The target was molybdopterin molybdenumtransferase from Pseudomonas: MDDLIQHRVVCTEMIALSQALGRVTAEEVFSPVDVPGRDISVLDGYALRAVDVPELGGYLLLVGPDSRDMPLQARQAARVLTGSPLPAGADSVVALQRCRVYGPRIWCPPLRMGEHISKRAHLLQRGQPVVSADKRLVAWDIDLLAAAGFPRIKVYRSSTA

The starting design was a 63-residue minibinder: SNLRLRAKIIVISDPDDDYDVIIITAGFYDRDDPDSEFIPVVISTYLLDKKTGEVRLLEEEEL

The predicted pose of the binder on its target:
Amino acid sequence: MDDLIQHRVVCTEMIALSQALGRVTAEEVFSPVDVPGRDISVLDGYALRAVDVPELGGYLLLVGPDSRDMPLQARQAARVLTGSPLPAGADSVVALQRCRVYGPRIWCPPLRMGEHISKRAHLLQRGQPVVSADKRLVAWDIDLLAAAGFPRIKVYRSSTA
Amino acid sequence: SNLRLRAKIIVISDPDDDYDVIIITAGFYDRDDPDSEFIPVVISTYLLDKKTGEVRLLEEEEL
């Protein structure tokens, strides 16, 4: 009965994630964002709309890097790197080595919709709990908190100084 | 103070597998340098069990 009562002064502090491993959370934390926040490419390649590629493969217009912030139009493809967000409108990525570039055009092989992407919110949805209160933080928790954009976390202070 | 901690996440999910592979790259950006690139510091690979939600860190020997 007395062990927790003997430590009645329960103080908390906000600490940087770099110092958080092994500390105990003093509150439940909810994600303010989707993680990932956009569809992400899982490899180096070309982002495109699957519907634009014929059943036997076909040519699309390769847009330049200045167009990556613009929505893809019909029959366009854009270069993407591993871990980079897809341009708006893209739903698939084709691996770099499976494509051939000819001037302003790129030949793309047949593909299935959704290939080689990491879907928005697959790991965390906005409003979802990231960590519970009273949890001893492990590496996974800290990685999730970082991905959700938390620079610090509230933890219980050490009982000895 | 110009460096901000960020994490990039890649989730590799196959409907036929019982697990997701989650690759997390933690690192920094220099927010005051417009030419700054993400500077990776730690790469961690996890398996997430789709049924239980349990997460396991993969060791280098398993990669």

The site combined a helical stretch of the target, bearing Trp140, Asp143, Ala146 and Ala147, with loops presenting Leu17, Val35, Val42, Ser118, His122 and Leu123. The binder's first strand ran across both parts, while side chains from its other three strands gathered around the target's Trp140. All structures and outcomes described here were computed, and none was measured.

The first step was I10M, and with it in place the binder was predicted to bind far better. On the first strand, Ile10 had rested against the target's Val42 and Gly83; methionine kept Val42 and reached Thr82 instead of Gly83. Its longer, flexible chain may have fitted these loops more easily in this design, which became the running best.

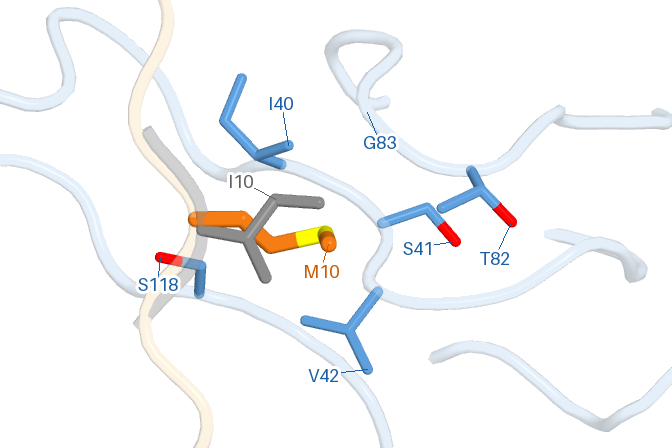
I10M, with the old side chain in gray, the new one in orange and target residues, including Val42, Thr82 and Gly83, in blue. Each close-up shows one of several predicted models, with close polar atoms joined by dashes; the discussion ignores those that don't recur across predictions.

V55W, if tested, was expected to come out far behind the running best. Val55, on the fourth strand, had leaned on the target's Trp140, but the mutant had no reliable placement on the target. There was probably too little room for a second indole ring, and valine stayed.

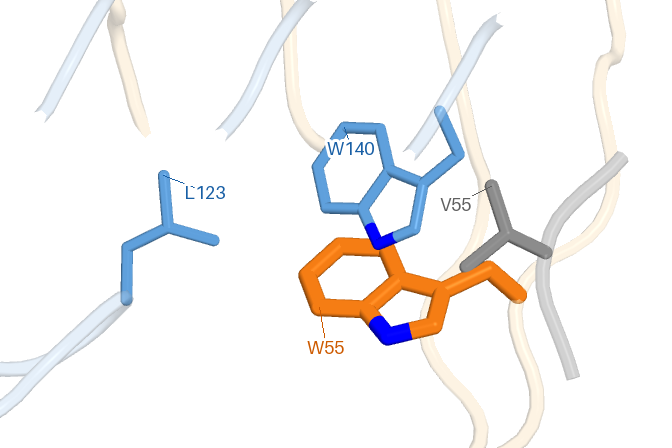
V55W beside the target's Leu123 and Trp140.

Checked computationally, M10Q looked like a large downgrade. The binder no longer settled into a well-defined complex. Glutamine is about as long as methionine, so the likely trouble was a polar amide where a nonpolar chain had met the target's Val42 and Thr82.

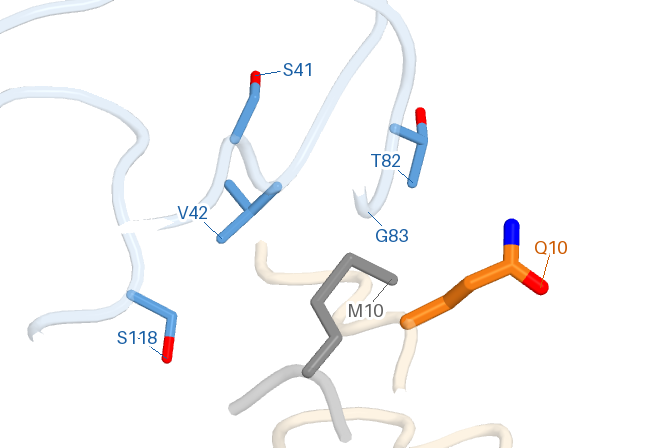
M10Q among the target's Val42, Thr82 and Gly83.

The takeaway for Y46A was that predicted binding deteriorated sharply. Tyr46, on the third strand, had both lain against the target's Trp140 and hydrogen-bonded to its Asp143. Alanine offers neither ring nor hydroxyl, which may explain why no convincing bound arrangement emerged.

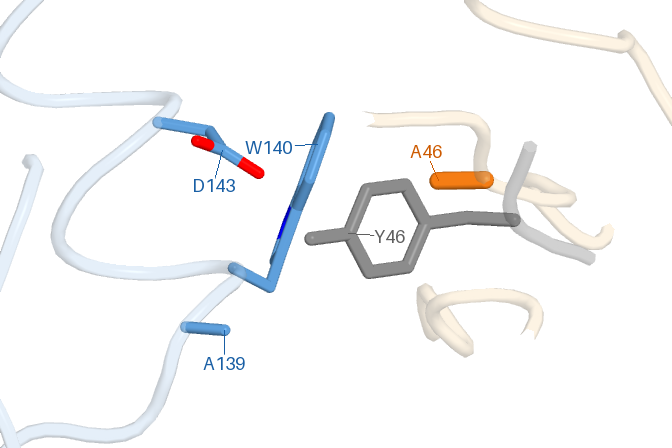
Y46A facing the target's Ala139, Trp140 and Asp143.

Introduced into the running best, L5D produced a loss in modelled binding. Leu5, on the first strand, had touched the target's Leu17 and Ala146, whereas aspartate found no lasting partner. The binder's Ala7 also let go of the target's Ala146 and Ala147, and its Ile24 of Trp140. A new salt bridge from binder Arg4 to target Asp143 and a contact from binder Met10 to target Ile40 did not compensate. A charge apparently suited this nonpolar patch poorly, and leucine was retained.

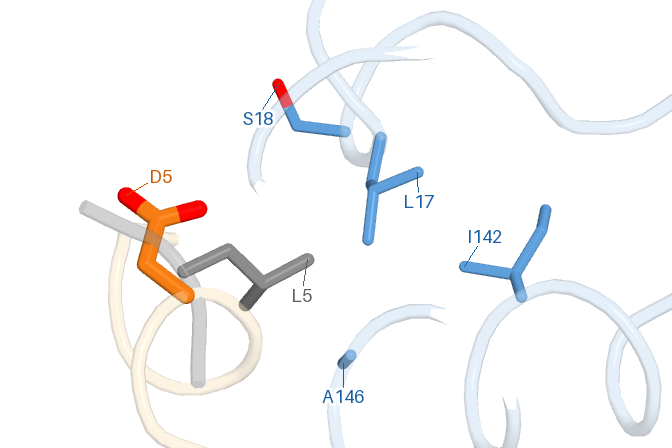
L5D near the target's Leu17, Ile142 and Ala146.

With I9V in place, the binder was predicted to bind better. The shorter first-strand side chain kept the target's Val35 and Leu123 while giving up Ala147. A lost contact does not itself explain a gain, though valine may have relieved crowding. The mutation was carried forward.

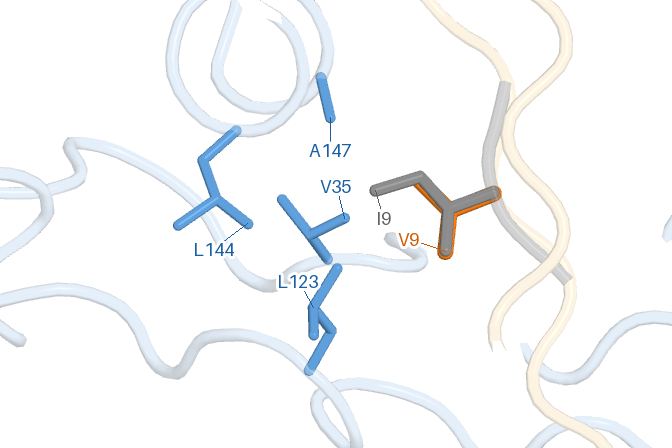
I9V among the target's Val35, Leu123 and Ala147.

In a test, R31E/V55P was expected to finish ahead of the running best. Binder residue 31, in a loop, made no stable target contact before or after, and Pro55 met the target's Trp140 as valine had. The binder's Leu48 now joined it there, and its Ala7 gained a backbone-to-backbone hydrogen bond with the target's Ala146. Proline may have adjusted how the sheet sat, but neither mutation could be credited alone. Both entered the running best.

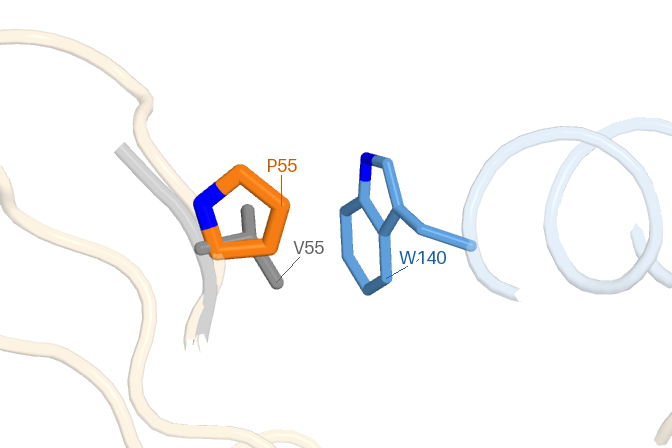
V55P against the target's Trp140.

In the calculations, M10I/S13D looked like a wash. Ile10 held the target's Val42 but lost Thr82, while Asp13, in a binder loop, settled against the target's His122, which serine had only grazed. Either the mutations offset each other or methionine mattered less in this background. The running best was unchanged.

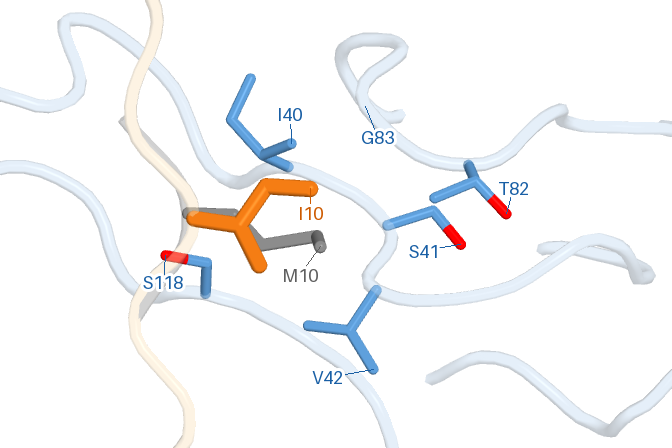
M10I with the target's Val42, Thr82 and Gly83.

For M10F/V11L, the verdict was a steep fall in predicted binding. Phe10 added the target's Gly83 to Val42 and Thr82. Leu11 stayed against the target's His122 but lacked Val11's backbone hydrogen bond to Ser118, and the binder's Ile22 parted from the target's Leu123. The bulkier pair may have displaced the first strand, although the blame could not be divided.

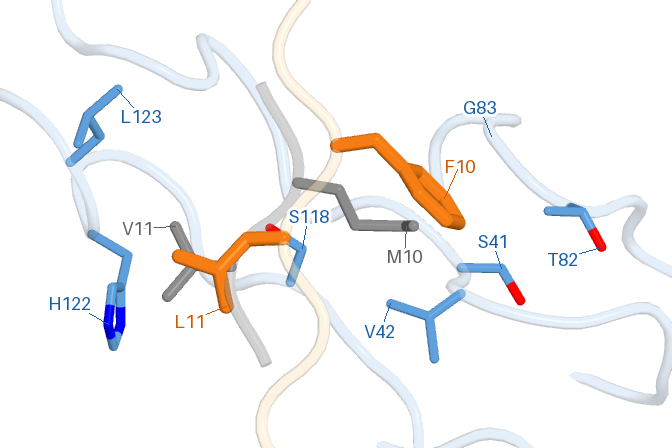
M10F/V11L alongside the target's Val42, Thr82, Ser118 and His122.

Placed in the running best, P55K produced a large loss in computed binding. Lysine still touched the target's Trp140, but the binder's Leu48 no longer did, and its Asp20 stopped packing against the target's His122. Together with the tryptophan result, this suggested that position 55 needed a compact, nonpolar residue.

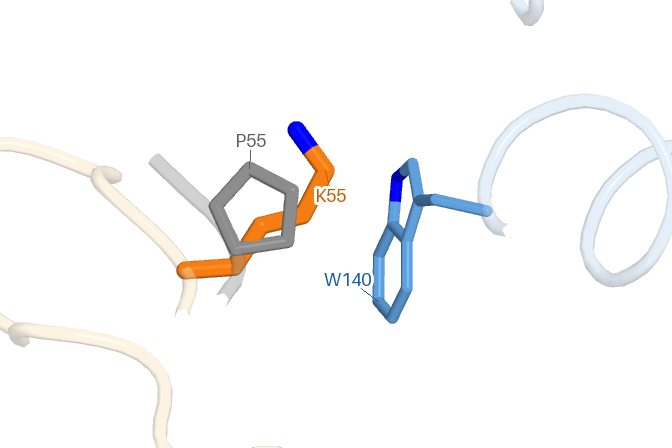
P55K next to the target's Trp140.

With I22V, the binder was predicted to bind about as well as before. On the second strand, valine reached the target's Leu123 and Trp140 just as isoleucine had, so the extra carbon seemed dispensable. Packing between binder Asp20 and target His122 was lost at no evident cost. The running best kept Ile22.

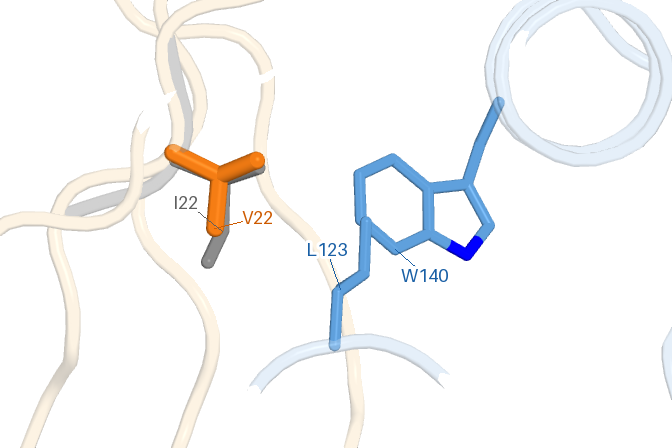
I22V with the target's Leu123 and Trp140.

If tested, L5A/V9M was expected to trail the running best by a wide margin. Ala5 lost leucine's hold on the target's Leu17 and Ala146, while Met9 added the target's Pro36 to Val35 and Leu123. Binder Tyr46 gained packing against target Asp143, and binder Asp20 lost its packing against target His122. An uncovered patch at position 5, crowding at position 9, or both could have been responsible.

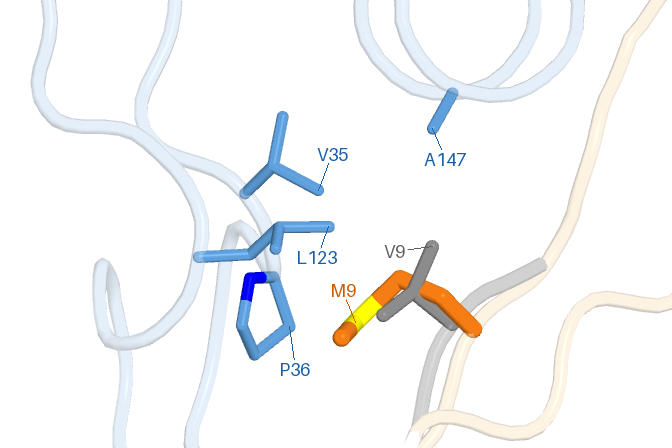
V9M among the target's Val35, Pro36, Leu123 and Ala147.

When modelled, A7L/M10H looked like a severe downgrade. No dependable complex remained to show why. Ala7 had sat close to the target's Ala146 and Ala147, where leucine might not fit, and histidine put a polar ring where methionine had met the target's Val42 and Thr82. Either could have sufficed.

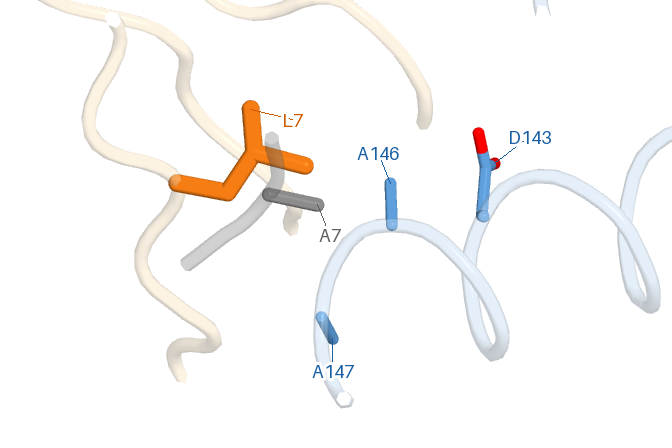
A7L by the target's Asp143, Ala146 and Ala147.

The upshot of F28Q/Y46L was that predicted binding deteriorated greatly. The binder's position on the target became uncertain. Leucine could not supply Tyr46's hydrogen bond to the target's Asp143 or its aromatic surface for Trp140, which recalled Y46A. However, Phe28, on the second strand, might have supported the binder's fold despite having no persistent target contact.

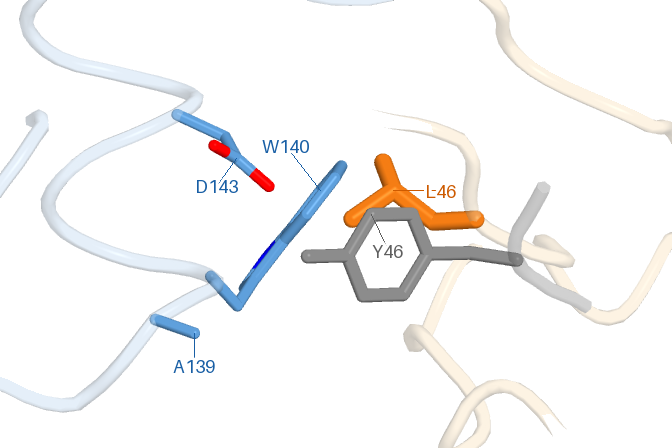
Y46L opposite the target's Ala139, Trp140 and Asp143.

Brought into the running best, R6E lowered predicted binding. Arg6, on the first strand, had lain against the target's Gly149. Glutamate only brushed the target's Ala146, and the backbone hydrogen bond from binder Ala7 to that residue disappeared. The shorter, negatively charged side chain may have loosened this part of the strand, and arginine stayed.

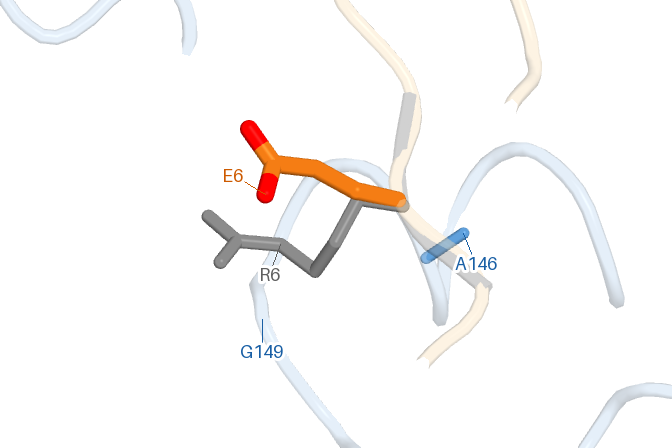
R6E near the target's Ala146 and Gly149.

With S13D alone, the binder was predicted to bind about the same. Aspartate again made fuller contact with the target's His122 than serine had, without benefit, and it was not adopted. This implied that M10I had also been nearly neutral in the earlier pair, so methionine's advantage probably depended on the rest of the design.

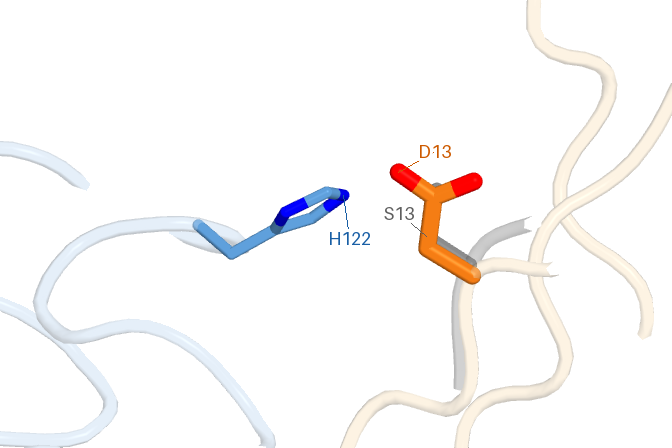
S13D beside the target's His122.

The best design overall carried I9V/I10M/R31E/V55P and was predicted to bind far better than the start, with a confidently modelled interface: SNLRLRAKVMVISDPDDDYDVIIITAGFYDEDDPDSEFIPVVISTYLLDKKTGEPRLLEEEEL

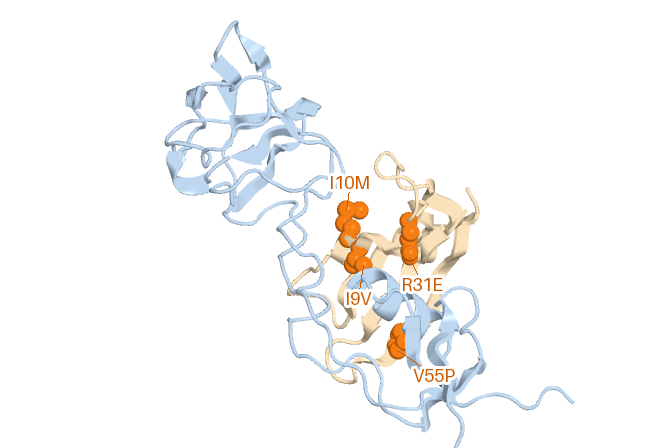
The final complex, with the target in pale blue, the binder in pale orange and the side chains that differ from the start as orange spheres.

The predictions favored a binder whose first strand lay close along the target, with backbone hydrogen bonds from Ala7 to the target's Ala146 and from Val11 to its Ser118. Along that strand they preferred leucine at position 5 for the target's Leu17 and Ala146, arginine over glutamate at 6, and valine over isoleucine at 9 for the target's Val35 and Leu123. Position 10 suited a nonpolar, nonaromatic chain against the target's Val42: methionine or, in the later background, apparently isoleucine too.

The other anchor was the target's Trp140, surrounded by the binder's Ile22, Ile24, Tyr46, Leu48 and Pro55. Here the predictions favored tyrosine at 46, which also hydrogen-bonded to the target's Asp143, and a compact nonpolar residue at 55, while accepting valine at 22. They argued against aspartate at 5, glutamine at 10, removal of the ring at 46, and bulk or positive charge at 55. Larger side chains at 7, 9 and 11 also appeared unfavorable, although that evidence came mostly from paired mutations.